Changes to a nanobody and their predicted effects on binding

The target was a phosphotyrosine protein phosphatase I domain-containing protein from an Armatimonadota bacterium.

Target sequence: MTLPMHVLFVCHANMCRSALAEGLAKKLAEERSLPEKILFRSSGLAAEPGRGAMPQAIKVAAQYGVDLTTHQTTPLTFGVADWADYMVAATRNQKRELIARLPVLRPRIYTFAEFVGEMTGRRPRWRDILDPVGGSEHDYQRCARLIYESLVSVFDALSGVQPRERSFLERLFRSRQPTRGFPF

Starting nanobody, numbered sequentially along the chain: QVQLVESGGGLVQAGGSLRLSCAASGNISKLYIMGWYRQTPGSQRELVATIRLFLGIGAGNTNYVDSVKGRFTISGDNAKNTVYLQMSSLKPEDTAVYYCNLKERYPRRGEEYDYWGQGTQVTVSS

Predicted structure:
Amino acid sequence: MTLPMHVLFVCHANMCRSALAEGLAKKLAEERSLPEKILFRSSGLAAEPGRGAMPQAIKVAAQYGVDLTTHQTTPLTFGVADWADYMVAATRNQKRELIARLPVLRPRIYTFAEFVGEMTGRRPRWRDILDPVGGSEHDYQRCARLIYESLVSVFDALSGVQPRERSFLERLFRSRQPTRGFPF
Amino acid sequence: QVQLVESGGGLVQAGGSLRLSCAASGNISKLYIMGWYRQTPGSQRELVATIRLFLGIGAGNTNYVDSVKGRFTISGDNAKNTVYLQMSSLKPEDTAVYYCNLKERYPRRGEEYDYWGQGTQVTVSS
């Protein structure tokens, strides 16, 4: 009789970063046979209710087998936030904004990098998932890859796979890409 | 409240092996970290190994102090809330009292708790 772990991803508009994180996390939970043990939602600090995900976010999610065409933006409210064991902001500024709006919930509020550290025991060197809006398709792809690889490390940690082996392999390959919150 | 029950210590010759176990009971949070620390007289407790545990989900990542890497293995049995420290290639320098530790967090309440076992003596003779 163990209640599921509740994770709320939060970004600005709930149209890209948090929508991607929710969709990718749900897909990974299903693949790892955990869909009833850890639950995911998403919200936006300045979201308008009932909008869709960005077209570019829908496109990049589809490359991971994730269908975001039915995503509905959800404004952050106390009720939305209180559902969560972990509120996971895309950036340090958004974490600060969450704390300012919801000070009683401060112990539940993390950046994405801090959440990865809490779950895996190894905090990543990057700090923020920068907004890909206004960027190229490659910017959306890099954003989704950062979120996906981070979530894979979390789900691996939940099942005992050591993330050091994957990090070593990733360090063997260089990439010459503009960075917007990525390690490169 | 959490209770920790340790077992498996003793006297062993250098090069030998021992397996320590620590069973946790009580009302444990969903994310908790169990581990082993050791202490010699006149020194502070030092970390040996840790493992993350996710109640009802599984056992997660491990970490080790450099001096035991390749010789000691920590593992968890999530169904029994029990961790094990398999100690191999033991050296006289590993002689210490070994303590089980459990750290848990309650994010909804903003609380952290730290629990310790009674300790078990490991003595490695040359």

Every structure and binding outcome described here was predicted by computation, and none was measured.

1. Binding by the P107L mutant was predicted to resemble that of the template, the best design so far and at this stage the starting nanobody. The template could not be placed reliably on the target. In the mutant, the new leucine in CDR3 lay against the target's Tyr86. An aliphatic side chain suits an aromatic ring, but this contact brought no clear advantage, and the change was not kept.

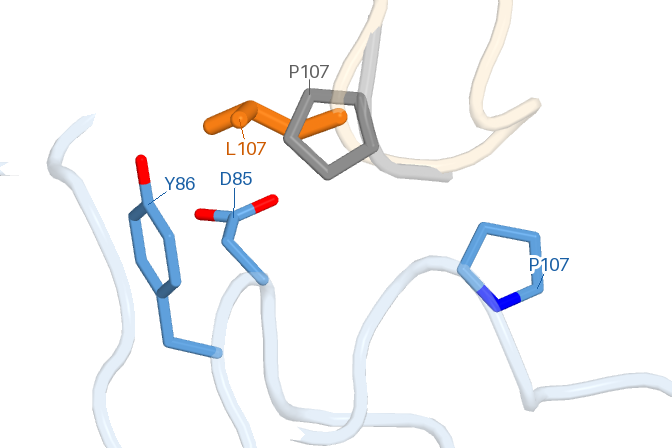
P107L near the target's Asp85, Tyr86 and Pro107, with the old side chain gray, the new one orange and target residues blue. Only one of the repeated predictions is pictured each time, with dashes for its possible hydrogen bonds; only those that persist from model to model count as bonds in the text.

2. Per the model, binding after K30R moved neither up nor down relative to the template. This CDR1 change preserved the positive charge while exchanging an amine for a broader guanidinium group. Neither version settled into a dependable complex, so no target partner could be assigned, and Lys30 stayed.

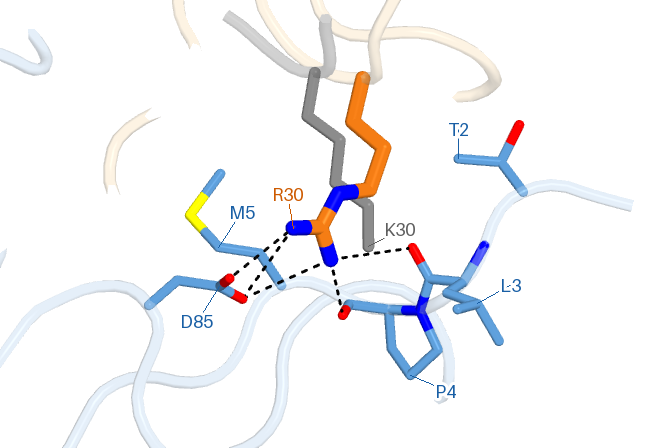
K30R with the target's Thr2, Leu3, Pro4, Met5 and Asp85.

3. K30D pushed predicted binding downward. Aspartate shortened the same CDR1 side chain and reversed its charge. The binding arrangement remained uncertain, so the contacts could not show which difference mattered, and the change was dropped.

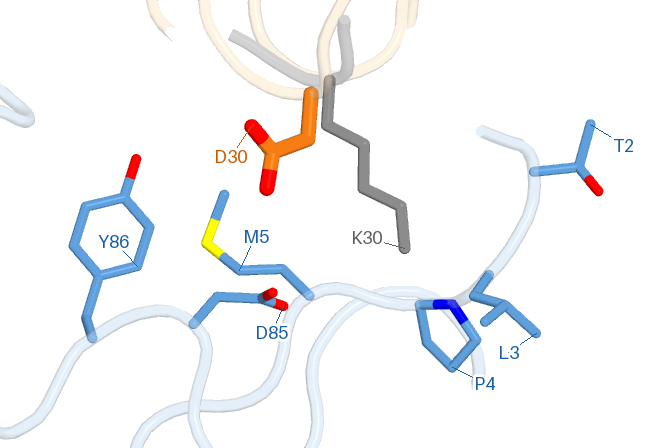
K30D beside target residues Thr2 to Met5, Asp85 and Tyr86.

4. The G58E mutant was expected to bind less avidly than the template. It put a charged side chain into a glycine-rich stretch of CDR2. Glycine allows backbone angles that other residues adopt poorly, so the loop may have lost useful freedom, although neither structure was certain enough to show this. Gly58 remained.

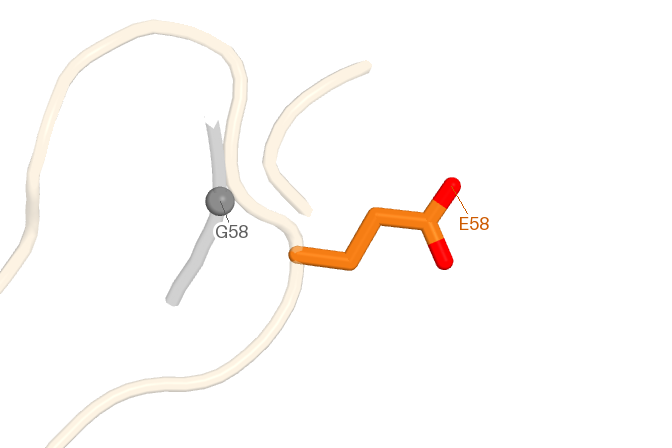
G58E, with the old binder laid onto the new pose and no target residue near enough to draw.

5. K30M came out of the prediction as probably a worse binder. Methionine kept much of lysine's length in CDR1 but carried no charge. With no trustworthy contacts to compare, the loss of charge was only a possible cause. The template was unchanged.

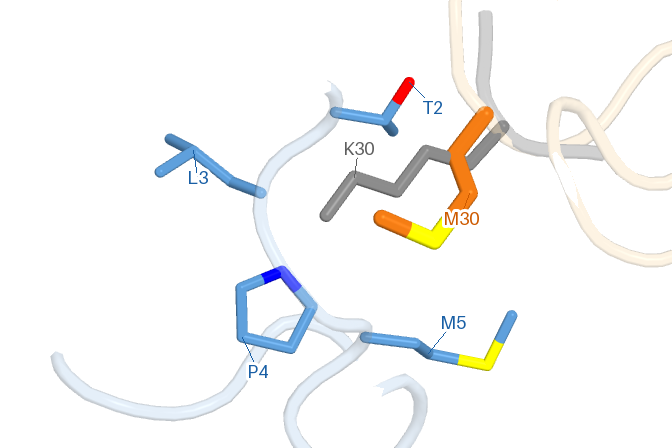
K30M alongside the target's Thr2, Leu3, Pro4 and Met5.

6. Predicted binding by the R52K mutant trailed that of the template. Lysine preserved the charge at this CDR2 position, but it has a shorter reach than arginine and can donate fewer hydrogen bonds. That difference may have mattered, though both complexes were too poorly defined to tell. Arg52 was retained.

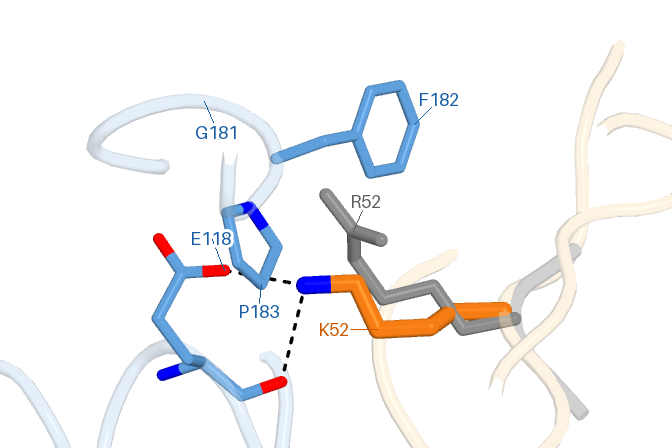
R52K with the target's Glu118, Gly181, Phe182 and Pro183, the old binder laid onto the new pose.

7. Per the model, binding after K30I moved downward, and this branched, hydrophobic replacement was discarded. Again there was no reliable placement to interpret. Aspartate, methionine and isoleucine had all done worse at this CDR1 position while arginine held level, which suggested a preference for positive charge.

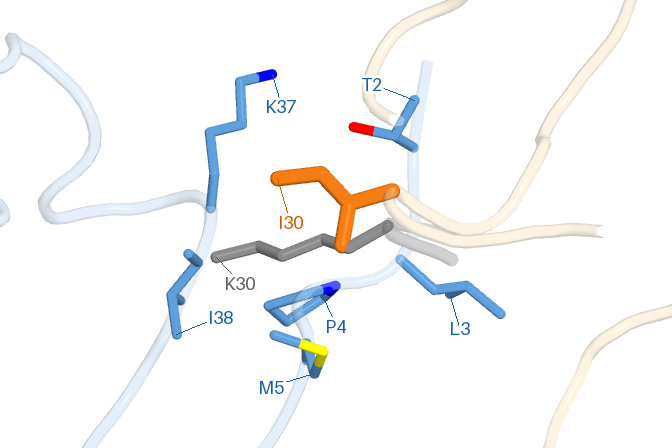
K30I with target residues Thr2 to Met5, Lys37 and Ile38, the old binder laid onto the new pose.

8. In essence, I57N pushed modelled binding downward. It replaced a hydrophobic side chain in CDR2 with a polar amide of similar size. Losing nonpolar surface was a plausible cause, but the position of the nanobody was unresolved both before and after. Ile57 stayed.

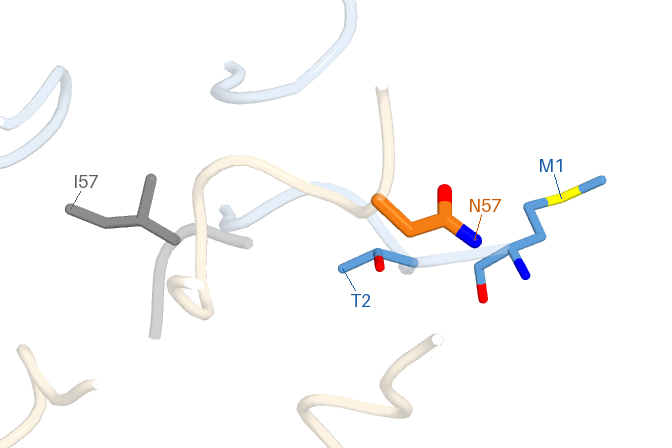
I57N near the target's Met1 and Thr2, with the old binder superposed on the new pose.

9. The R105L mutant was predicted to bind less avidly than the template. Leucine removed both a positive charge and a hydrogen-bond donor from CDR3. No contacts could be trusted in either version, leaving the cause open, and the starting sequence remained the template.

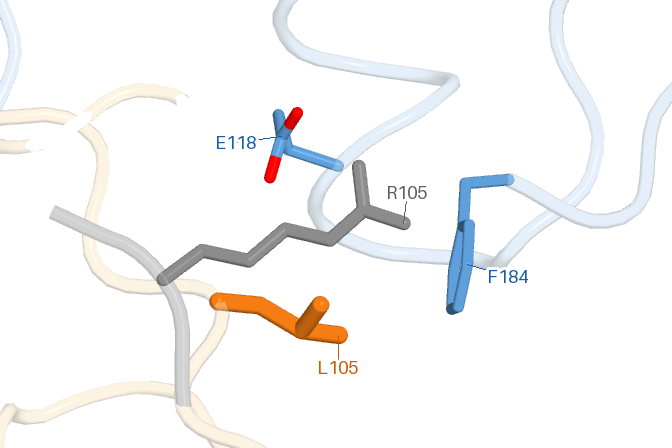
R105L with the target's Glu118 and Phe184, the old binder superposed on the new pose.

10. G58W was judged by the model to be probably a worse binder and was set aside. The complex was still ill defined. Since both acidic glutamate and aromatic tryptophan had fared worse here, the likeliest inference was that this part of CDR2 needed glycine's small size or flexibility.

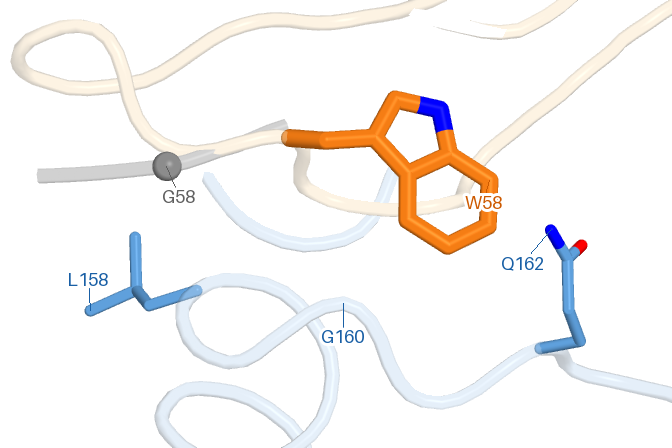
G58W beside the target's Leu158, Gly160 and Gln162.

11. Predicted binding by the E104A mutant far surpassed that of the template, and it became the new template. The nanobody now took up a well-defined position, yet Ala104 in CDR3 made no consistent contact with the target, so its contacts did not explain the gain. The effect was presumably indirect. Removing glutamate may have reshaped the loop, or eased its approach to acidic target residues such as Asp85.

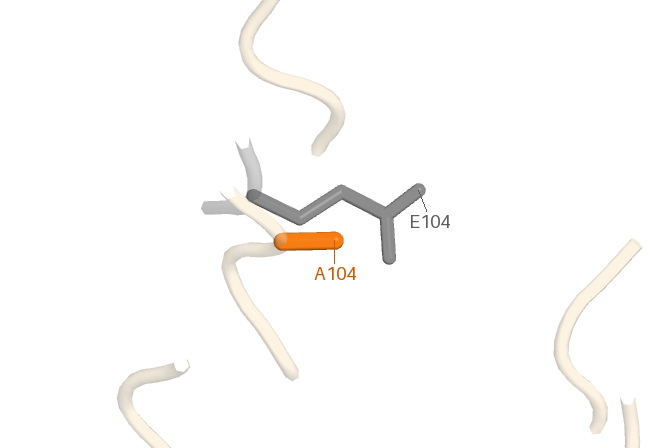
E104A, with no target residue close enough to be drawn.

12. Per the model, binding after G56A moved sharply downward relative to the new template. Gly56 in CDR2 had no lasting target contact, yet adding a single methyl group left the whole complex uncertain. The glycine probably permitted a turn that positioned its neighbors, showing how a residue can matter without a steady partner. It was kept.

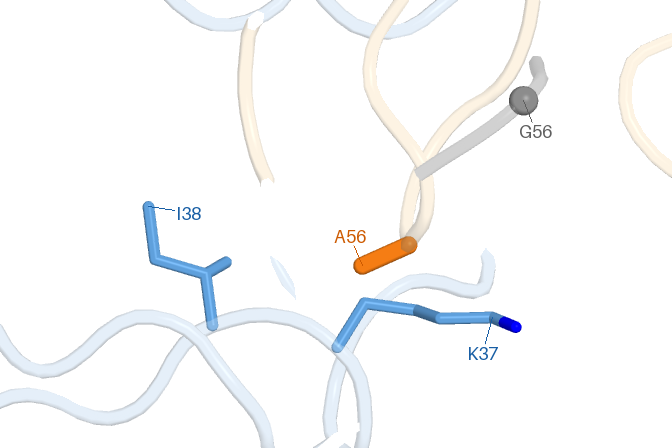
G56A near the target's Lys37 and Ile38, with the mutant laid onto the earlier design's pose.

13. F54W drove predicted binding far downward. In the template, Phe54 of CDR2 nestled against the target's Met5, Lys37 and Leu158, a largely nonpolar setting given lysine's hydrocarbon stem. With tryptophan, the model no longer found a dependable arrangement. The larger indole probably did not fit a space that suited a phenyl ring, and Phe54 stayed.

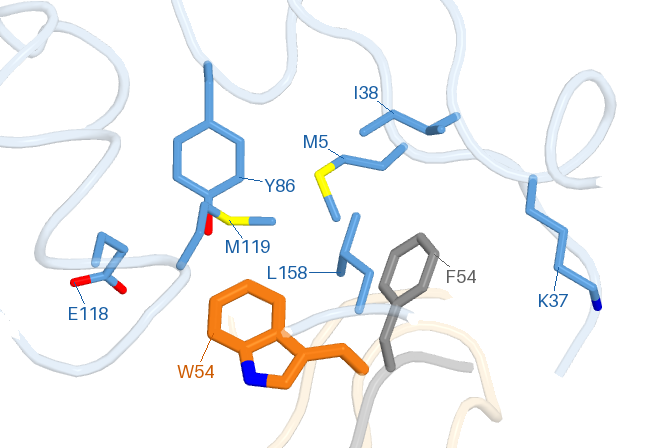
F54W among the target's Met5, Lys37, Ile38, Tyr86, Glu118, Met119 and Leu158.

14. The A59G mutant was expected to bind more avidly than the template. Ala59 in CDR2 had only grazed the target's Ala157 and Gly160, whereas Gly59 formed main-chain hydrogen bonds with the main chain of the target's Leu158 and Gly160. The nanobody's Ile57 also gained contact with Leu158. Removing the methyl group apparently let the two backbones draw together. The change was carried forward alongside E104A.

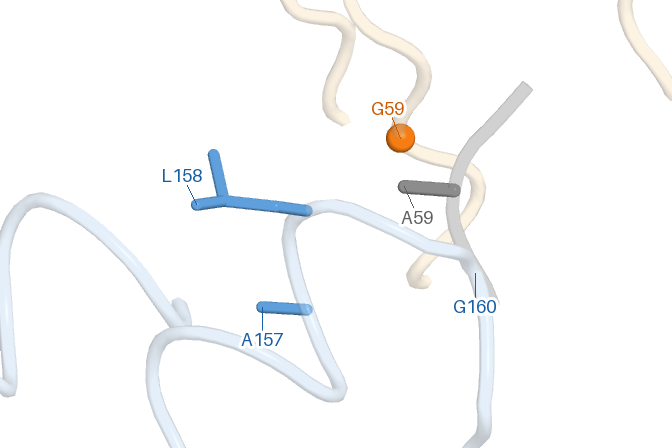
A59G with the target's Ala157, Leu158 and Gly160.

15. P107N emerged from the prediction as probably a better binder and joined the template. Pro107 in CDR3 had rested against the target's Asp85 and Tyr86. Asn107 kept the Tyr86 contact, added one with the target's Tyr110, and hydrogen-bonded to both Tyr110 and the backbone of Asp85. These bonds seemingly outweighed the loss of one between the nanobody's Gly56 backbone and the target's Lys37. Leucine, which cannot form side-chain hydrogen bonds, had been neutral here, though in a different template.

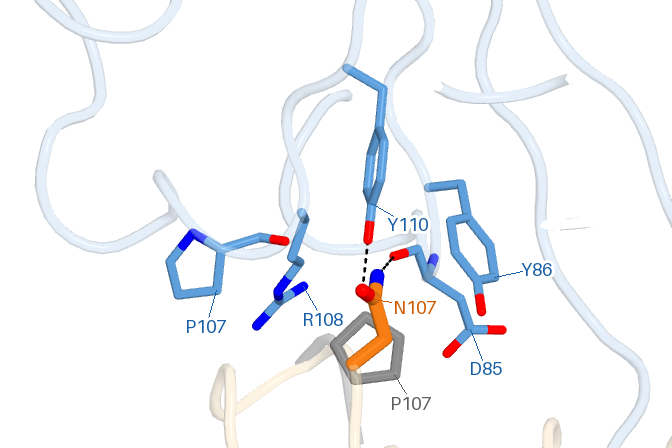
P107N with the target's Asp85, Tyr86, Pro107, Arg108 and Tyr110.

16. Predicted binding by the I57T mutant fell far short of that of the template, and the change was dropped. Ile57 in CDR2 had lain among the target's Met5, Leu34, Lys37 and Leu158. Threonine exchanged all that packing for a hydrogen bond to the Leu158 backbone. Elsewhere, the nanobody's Gly59 lost its bond to Leu158, and Phe54 lost contact with the target's Met119. New contacts from the nanobody's Leu31 and Arg52 to Met119, and from Lys30 to the target's Pro4, did not compensate. As with asparagine earlier, a polar residue seemed a poor substitute at this hydrophobic site.

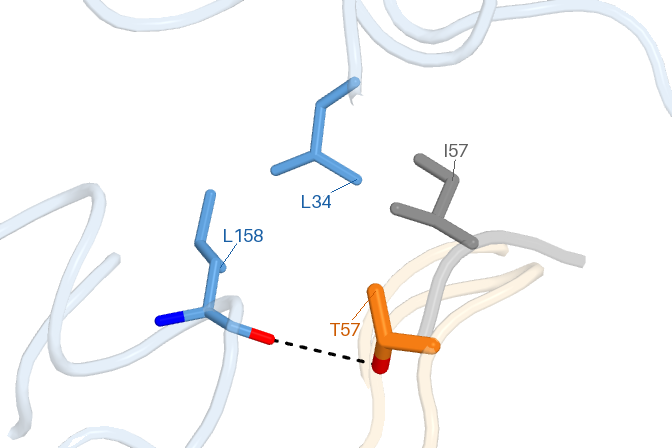
I57T with the target's Leu34 and Leu158, the old binder laid onto the new pose.

The best design overall combined E104A, A59G and P107N. It was predicted to bind far better than the starting nanobody, with a confidently modelled interface.

Final sequence: QVQLVESGGGLVQAGGSLRLSCAASGNISKLYIMGWYRQTPGSQRELVATIRLFLGIGGGNTNYVDSVKGRFTISGDNAKNTVYLQMSSLKPEDTAVYYCNLKARYNRRGEEYDYWGQGTQVTVSS

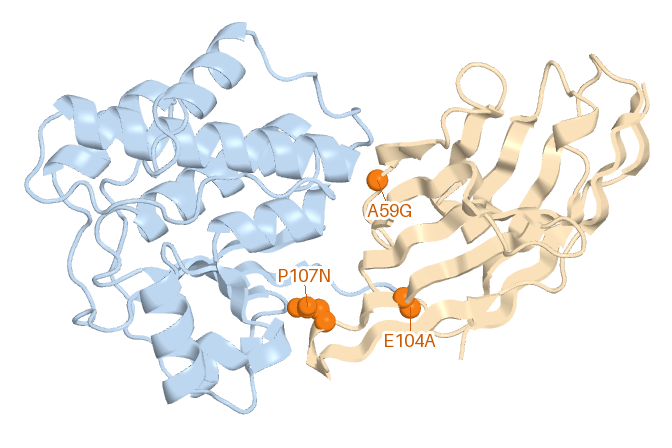
The whole final complex, with the target pale blue, the nanobody pale orange and the side chains changed from the start (A59G, E104A and P107N) as orange spheres.

The predictions favored a binder that supplied well-fitted hydrophobic side chains from CDR2: isoleucine at 57 against the target's Met5, Leu34, Lys37 and Leu158, and phenylalanine at 54 against its Met119 and Leu158. They also favored glycine at 56, 58 and 59, the last pairing with the target's backbone at Leu158 and Gly160. The adjoining framework residues, Gly60 to Thr62, extended the interface to the target's Ala157, Gln162 and Pro163, though they were never varied.

The polar parts of the target were best met by hydrogen bonds and positive charge. The binder's Arg52 bonded to the backbone of the target's Glu118 and Met119, and its Arg105 formed a salt bridge with Glu118. Asparagine at 107 suited the target's Asp85, Tyr86 and Tyr110. The binder's Arg108, also untested, formed a salt bridge with Asp85 despite lying near the target's own Arg108. Position 30 did best with lysine or arginine, although its final contact was simply with the target's Met5, and alanine was strongly preferred to glutamate at 104.

On these predictions, the things to avoid were polar residues at 57, a larger ring at 54, side chains on the CDR2 glycines, lysine at 52, loss of positive charge at 30 or 105, and glutamate at 104.